# Designing a minibinder for an HNH domain-containing protein

The target is an HNH domain-containing protein from a marine sediment metagenome, possibly just one domain of it.

Target sequence: MKQTPLRPVSKKQSKELAVRTSLKRELLDECDHTCMTCNNLRLDFRGLSLSHVIALGSGGKTTRENCLIECYPCHDEYEKHAERRPEWQKVKFNIE

Starting binder: PSKEEYLKMMEQLREELKKRGINTDELEAVYEKFKKKGMPDPKLVKEVMDIITDASVYLEFLNQ

Every structure and binding outcome here is a computed prediction, with no laboratory measurement behind it.

## Trial 1: L13N and I22H

The binder's Leu13, in helix 1, rests against target Phe45, while its loop residue Ile22 grazes target Gln3 and Thr4. Would the L13N/I22H variant lose its grip on the target?

Prediction: Yes, its grip would loosen greatly. The model cannot place this binder with confidence. Two hydrophobic side chains become polar at once, which may disturb the fold or the interface. The starting binder remains the parent sequence, the best so far and the base for the next swaps.

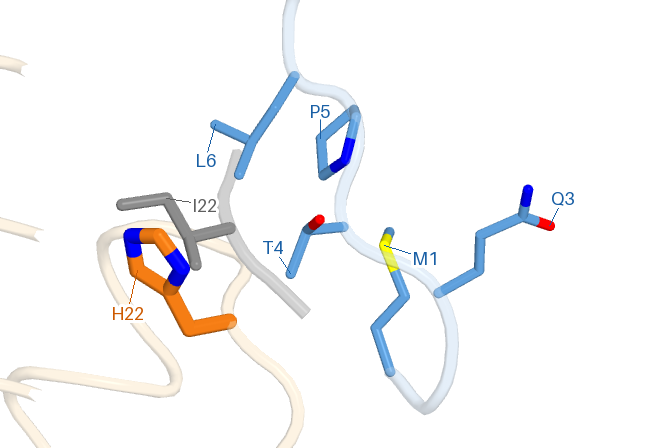
I22H near target Gln3, Thr4 and Leu6, with the old side chain gray, the new one orange and target residues blue. The close-ups each come from a single predicted structure, whose polar contacts are dashed; only those that persist from model to model count as bonds in the text.

## Trial 2: N23T and D50G

Loop residue Asn23 brushes target Gln3 and Thr4. Asp50, in helix 3, lies against target Arg25 and forms a salt bridge with it. Are N23T and D50G together positive, negative or null for affinity?

Prediction: Strongly negative, most likely. Thr23 stays peripheral, and Gly50 makes no lasting contact. Glycine removes the charge pair and tends to destabilize helices, making it the likelier culprit. Neither swap is kept.

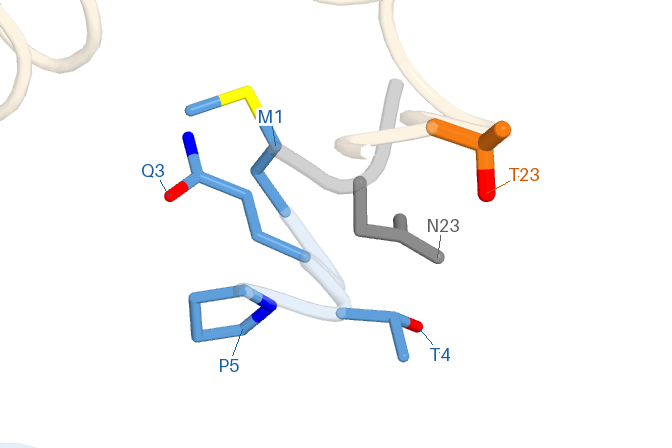
N23T beside target Met1, Gln3, Thr4 and Pro5.

## Trial 3: K8R and I22V

Lys8, in helix 1, has no stable partner on the target, and Ile22 only skims target Gln3 and Thr4. How would K8R and I22V change the binder's engagement?

Prediction: They strengthen it. Arg8 is also unengaged, but Val22 settles against target Leu6 and Arg7. Binder Leu13 additionally reaches target Arg46, and binder Phe61 reaches target Glu16. The smaller valine may fit the target's N-terminal loop better, though the swaps are not separated. Both enter the parent sequence.

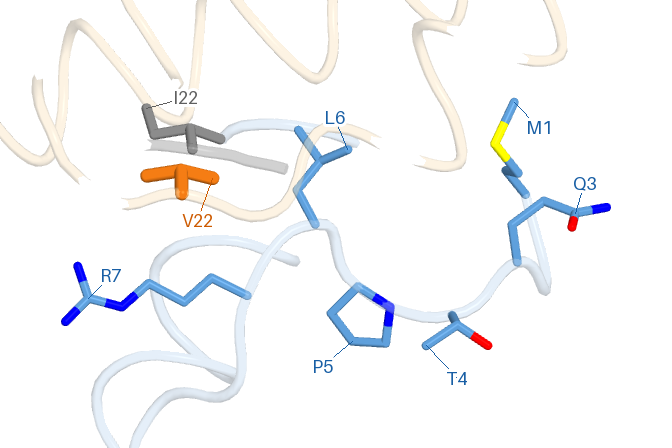
I22V alongside target Gln3, Thr4, Leu6 and Arg7.

## Trial 4: E16S and E26A

Glu16, in helix 1, leans on target Phe45. Glu26, in helix 2, lightly touches target Met1, Gln3 and Thr4. Do E16S and E26A reduce the binder's hold?

Prediction: Yes, the hold is greatly reduced. Ser16 still meets Phe45 and Ala26 sits against Gln3, but the binder loses contacts with target Arg7, His33 and Arg46. Removing two negative charges may be costly against a target so rich in lysine and arginine. The pair is dropped.

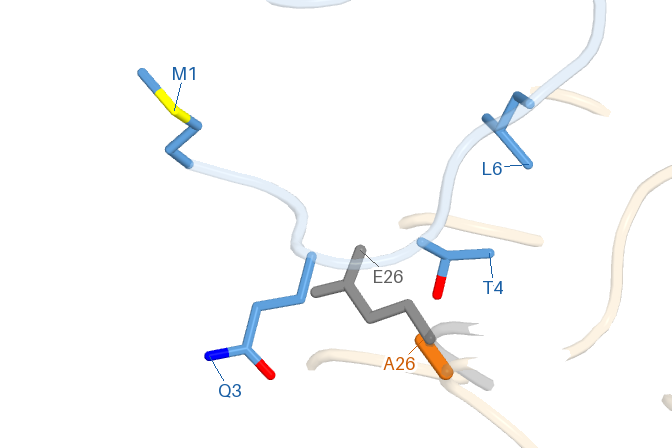
E26A near target Met1, Gln3, Thr4 and Leu6.

## Trial 5: Q12Y and K37Y

Gln12, in helix 1, contacts target Phe45, whereas Lys37, in helix 2, has no steady partner. Would the Q12Y/K37Y variant lose grip?

Prediction: No, its grip would tighten. Tyr12 spans target Phe45 and Arg46, and Tyr37 stays off the interface. Binder Arg8 joins in at Phe45 as binder Met9 and Leu13 leave it. An aromatic ring suits both a phenyl ring and an arginine's flat, charged end, so Tyr12 is the plausible contributor. Both swaps are carried forward.

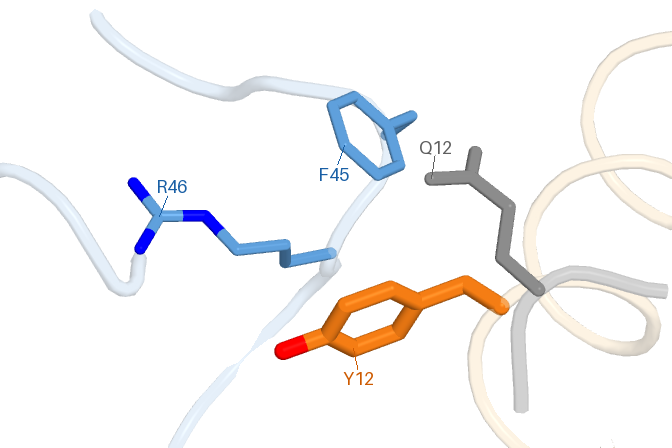
Q12Y with target Phe45 and Arg46.

## Trial 6: N23Y

In this parent sequence, the binder's Asn23 makes only glancing contact with target Met1 and Thr4. Is N23Y positive, negative or null for affinity?

Prediction: Null, most likely. Tyr23 lies against target Leu6, and the backbone of binder Arg20 gains a hydrogen bond to target Arg7. Contacts with a probably flexible tail may be worth little. The parent sequence stands.

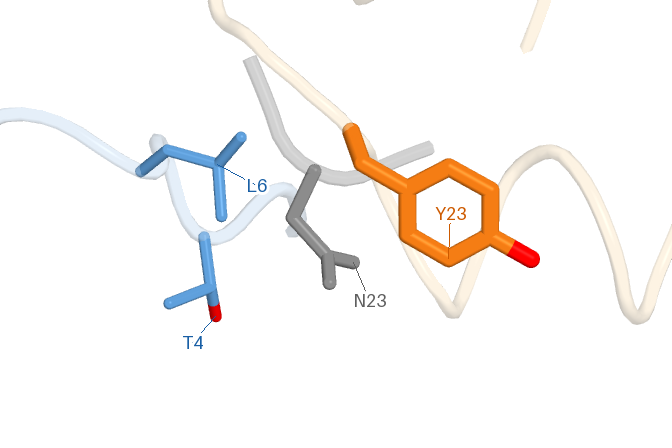
N23Y near target Thr4 and Leu6.

## Trial 7: R8N and E26F

The binder's Arg8 rests on target Phe45, and its Glu26 hydrogen-bonds to the backbone of target Lys2. How would R8N and E26F change engagement?

Prediction: They weaken it. The binder adopts a different pose, with Phe26 against target Arg46 and Asn8 unengaged. Asparagine lacks arginine's reach and phenylalanine cannot make the hydrogen bond, so either might unsettle the earlier arrangement. Neither is retained.

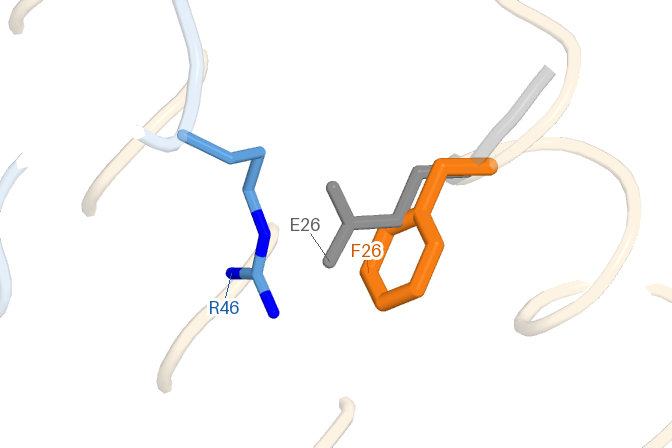
E26F near target Arg46, with the old binder laid onto the new pose.

## Trial 8: Y12E and K35L

Tyr12 covers target Phe45 and Arg46, while Lys35, in helix 2, makes no consistent target contact. Do Y12E and K35L reduce the hold?

Prediction: Yes, sharply. Glu12 only grazes Phe45, binder Arg8 leaves that ring, and Leu35 finds no partner. New binder contacts with target Leu43 apparently cannot make up for the missing aromatic surface. Both swaps are discarded.

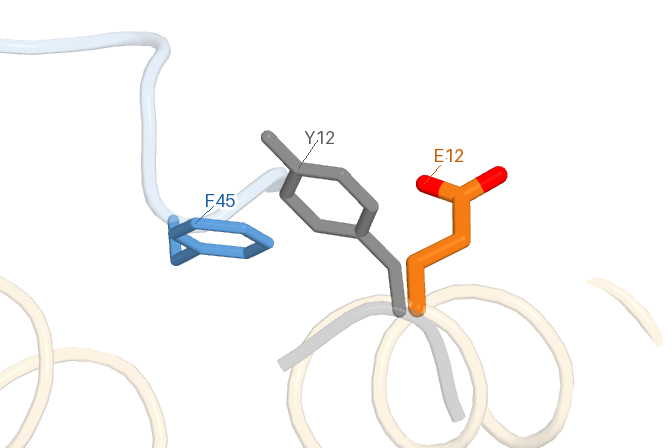
Y12E near target Phe45, with the old binder laid onto the new pose.

## Trial 9: D54E

The binder's Asp54, in helix 3, forms a salt bridge with target Arg25. Would the D54E variant lose grip?

Prediction: No, its grip would tighten. Glu54 merely brushes target Lys2, Gln3 and Thr21, while binder Asp50 takes over the bridge to Arg25. That pairing may be better placed, and glutamate favors helices more than aspartate does, but the contacts alone do not explain the gain. D54E joins the parent sequence.

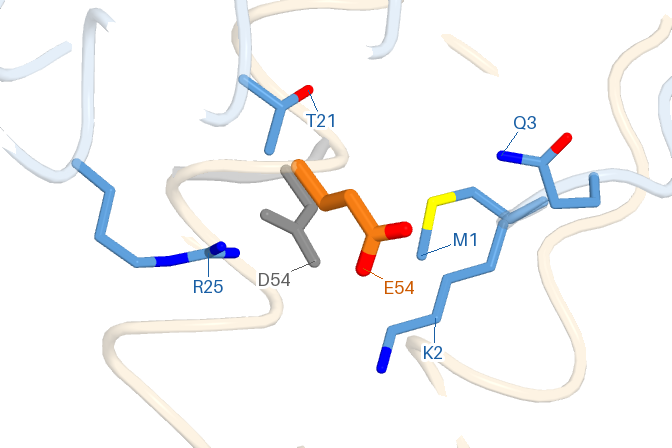
D54E among target Lys2, Gln3, Thr21 and Arg25.

## Trial 10: D50S and Y58S

Along helix 3, Asp50 pairs with target Arg25 and Tyr58 leans against target Leu17. Are D50S and Y58S together positive, negative or null for affinity?

Prediction: Negative, most likely. Ser50 hydrogen-bonds to Arg25, and Ser58 to target Arg7. These small polar groups seem poor replacements for a charge pair and a broad hydrophobic contact. The parent sequence is unchanged.

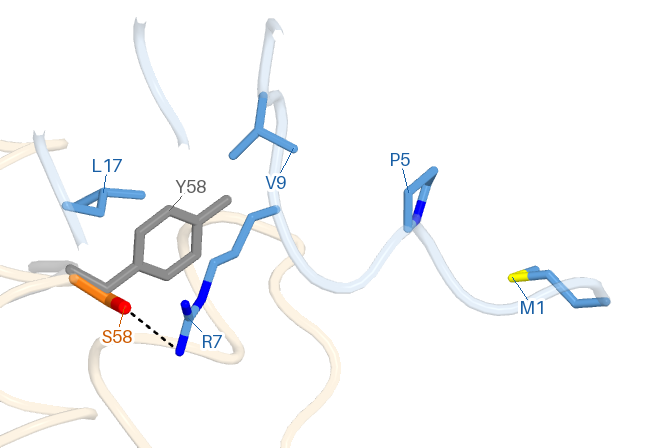
Y58S near target Arg7, Val9 and Leu17.

## Trial 11: L17F

The binder's own Leu17, in helix 1, touches target Met1. How would L17F change engagement?

Prediction: It leaves engagement about the same. Phe17 has no persistent target contact, which suggests that this link to Met1 is dispensable when the side chain stays hydrophobic. The swap is not adopted.

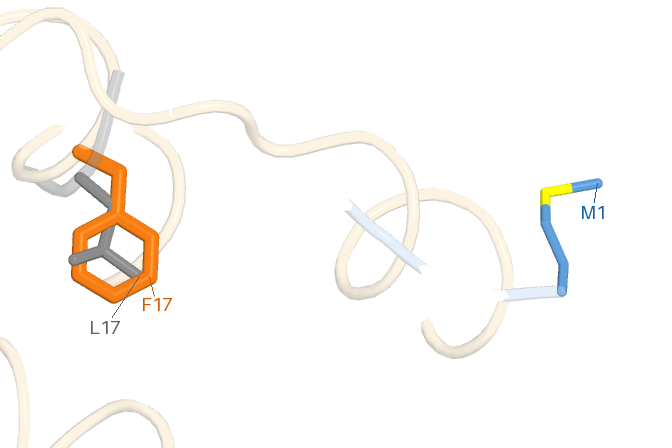
L17F near target Met1.

## Trial 12: Y12S and A55K

Tyr12 sits against target Phe45 and Arg46, and Ala55, in helix 3, just reaches target Met1. Do Y12S and A55K reduce the hold?

Prediction: Yes, the hold is much reduced. The pose shifts, Ser12 retains only Phe45, and Lys55 engages nothing steadily. Serine is probably too small to span both residues, and a long, charged lysine may fit poorly where alanine sat. Both are set aside.

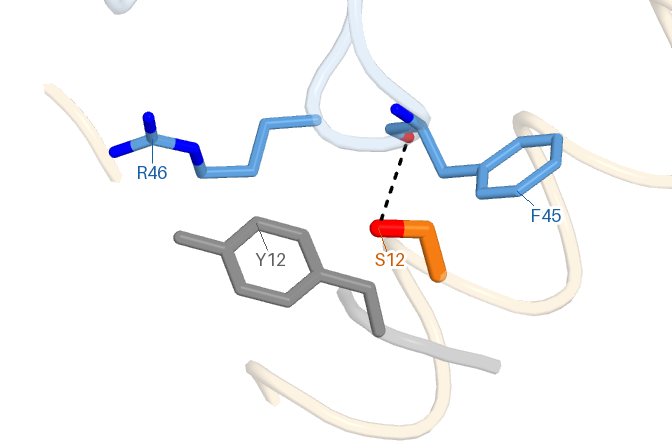
Y12S with target Phe45 and Arg46.

## Trial 13: I51P and A55F

In helix 3, Ile51 nestles against target Met1, which Ala55 also skims. Would the I51P/A55F variant lose grip?

Prediction: Yes, its grip would loosen considerably. Neither new residue holds a target contact, and binder Glu60 parts from target Tyr72. Proline lacks the backbone NH needed for helical hydrogen bonding, so it may distort helix 3, and phenylalanine's bulk could add strain. Neither swap goes forward.

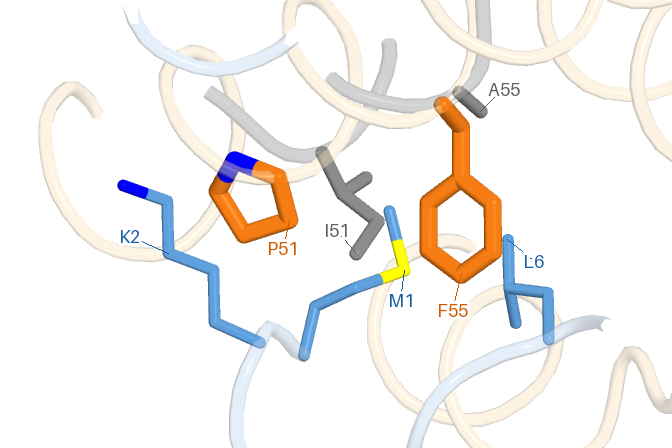
I51P and A55F near target Met1, Lys2 and Leu6.

## Trial 14: Y12L and L17E

On helix 1, Tyr12 contacts target Phe45 and Arg46, and Leu17 contacts target Met1. Are Y12L and L17E together positive, negative or null for affinity?

Prediction: Strongly negative, most likely. Leu12 keeps only Phe45. The pose shifts, and both Glu17 and binder Glu54 form salt bridges with target Arg7. The new charge pairs apparently fail to repay the loss of an aromatic ring and a hydrophobic side chain. The pair is dropped.

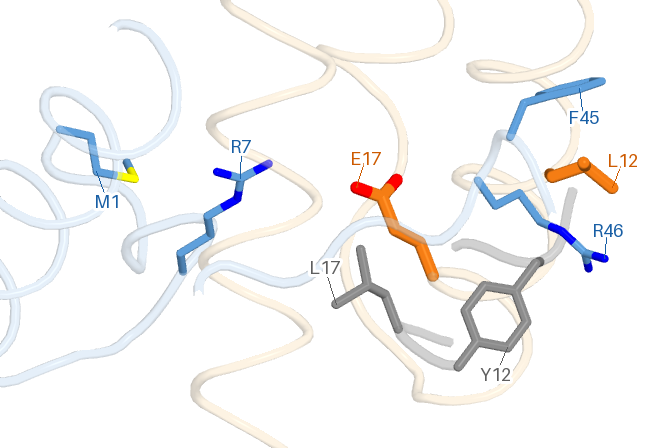
Y12L and L17E with target Met1, Arg7, Phe45 and Arg46.

## Trial 15: Y12R and I51V

The binder's Tyr12 lies across target Phe45 and Arg46, and its Ile51 meets target Met1. How would Y12R and I51V change engagement?

Prediction: They weaken it. Arg12 keeps Phe45 but not Arg46, whose like charge may repel it, and the shorter Val51 loses Met1. Binder Met9 and Leu13 return to Phe45, while binder Glu60 loses a hydrogen bond to the target's backbone. The parent sequence stays.

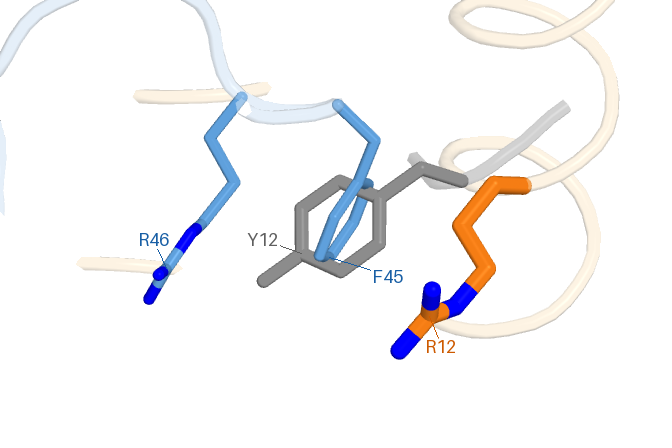
Y12R beside target Phe45 and Arg46.

## Trial 16: Y12E

This trial changes only Tyr12, the binder's partner for target Phe45 and Arg46. Does Y12E alone reduce the hold?

Prediction: Yes, the hold is greatly reduced. Glu12 scarcely reaches either residue and makes no salt bridge with Arg46, while binder Arg8 again leaves Phe45. This single swap shows that Y12E needs no help from K35L to lower predicted binding, and suggests the patch prefers a broad ring to a complementary charge. Tyr12 stays.

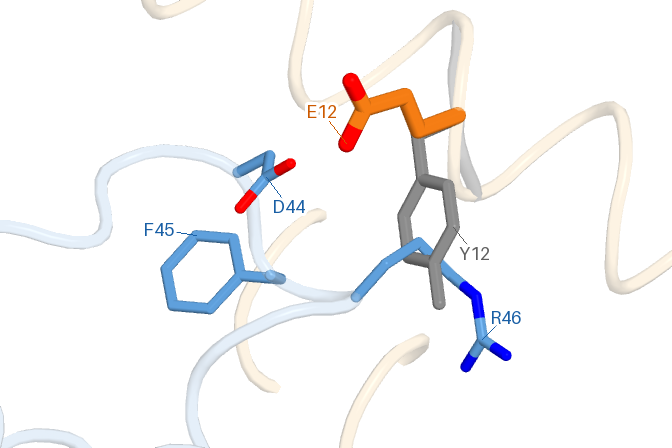
Y12E near target Asp44, Phe45 and Arg46, with the old binder laid onto the new pose.

## Trial 17: V57L

The binder's Val57, in helix 3, sits against target Arg20 and Lys24. Would the V57L variant lose grip?

Prediction: Yes, its grip would loosen greatly. Leu57 keeps both contacts and adds target Thr21, but binder Glu60 no longer presses against target Tyr72. The space along these side chains' hydrocarbon stems is probably snug, and leucine may wedge the helices apart. Val57 is kept.

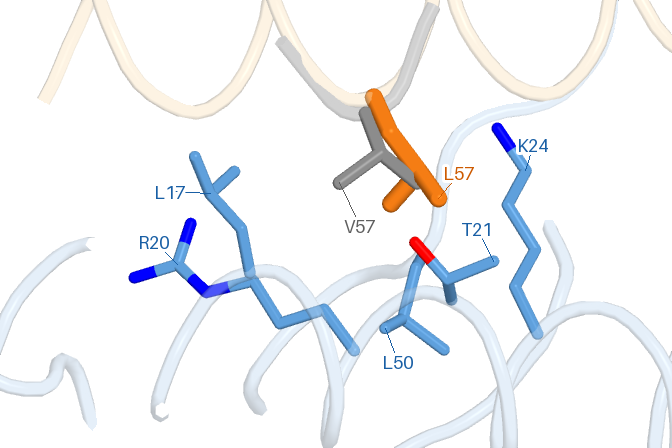
V57L among target Arg20, Thr21 and Lys24.

## Trial 18: E26R and E54I

The binder's Glu26 now only brushes target Lys2, and its Glu54 skims target Lys2, Gln3 and Thr21. Are E26R and E54I together positive, negative or null for affinity?

Prediction: Null, most likely. Both new residues remain marginal, and binder Thr53 regains target Leu28. Neither position seems to require a negative charge here, although opposing effects could cancel. The parent sequence is retained.

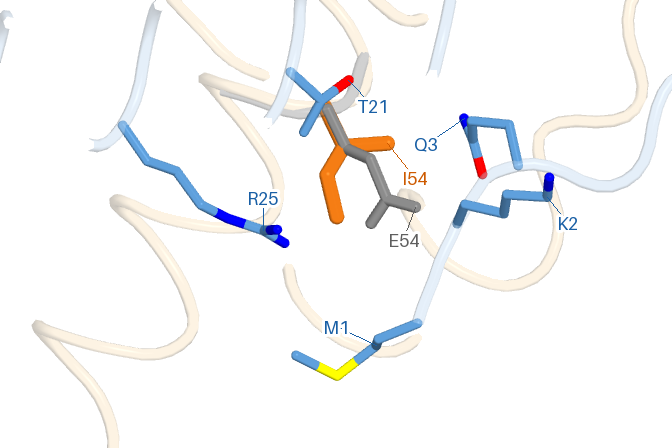
E54I near target Lys2, Thr21 and Arg25.

## Trial 19: S56T and E60D

In helix 3, Ser56 hydrogen-bonds to target Lys24. Glu60 forms a salt bridge with that lysine, hydrogen-bonds to the backbone of target Leu50, and both touches and hydrogen-bonds to target Tyr72. How would S56T and E60D change engagement?

Prediction: They weaken it. Thr56 trades Lys24 for Tyr72, Asp60 keeps only Tyr72, and binder Val57 also loses Lys24. Aspartate is probably too short to link all three partners, and threonine's extra methyl may disturb the neighboring hydrogen bond. Neither is kept.

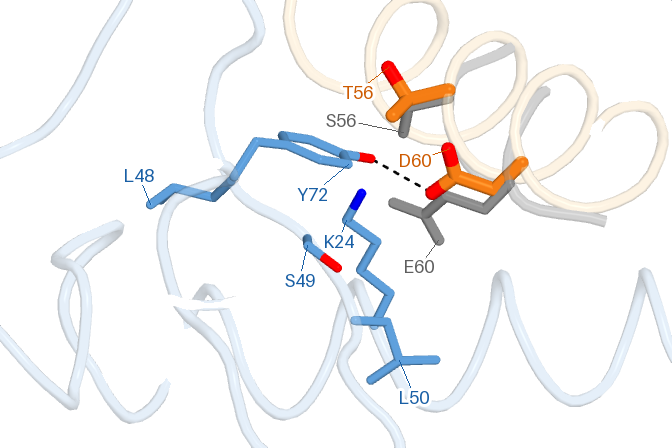
S56T and E60D with target Lys24, Leu50 and Tyr72.

## The final design

The best design overall is the parent sequence from trial 9, carrying K8R, Q12Y, I22V, K37Y and D54E. Its modelled interface is confident, and it is predicted to bind far better than the starting binder.

Final binder: PSKEEYLRMMEYLREELKKRGVNTDELEAVYEKFKKYGMPDPKLVKEVMDIITEASVYLEFLNQ

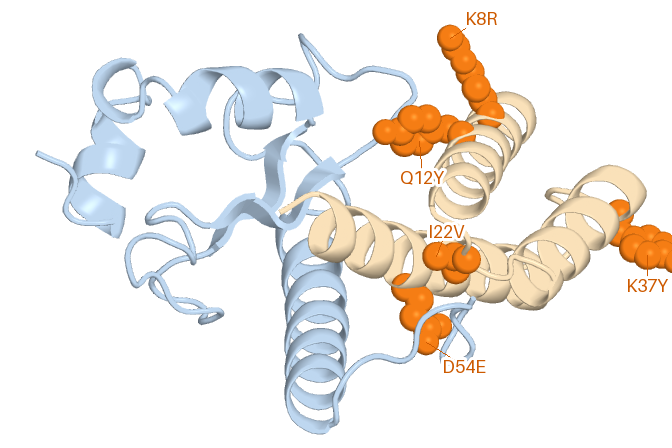
The final complex, with the target pale blue, the binder pale orange and side chains that differ from the start as orange spheres.

## What this target wants from a binder

On binder helix 1, the predictions favor tyrosine at position 12, spanning target Phe45 and Arg46, with Arg8 alongside. On helix 3, they favor an acidic residue at 50 facing target Arg25, a compact valine at 57, and Ser56 with a full-length glutamate at 60 around target Lys24. Glutamate is preferred to aspartate at 54, though its charge may be optional.

Binder Ile51 against target Met1, Tyr58 and Phe61 against target Leu17, and Gln64 bonded to target Arg20 round out the modelled interface, but none is tested alone.

The predictions argue most directly against glutamate at 12 and leucine at 57. Paired swaps also caution against other non-aromatic residues at 12, polar replacements for the hydrophobic residues at 13, 17 and 22, and glycine or proline within helix 3. Extra contacts with the target's N-terminal tail do not reliably improve predicted binding.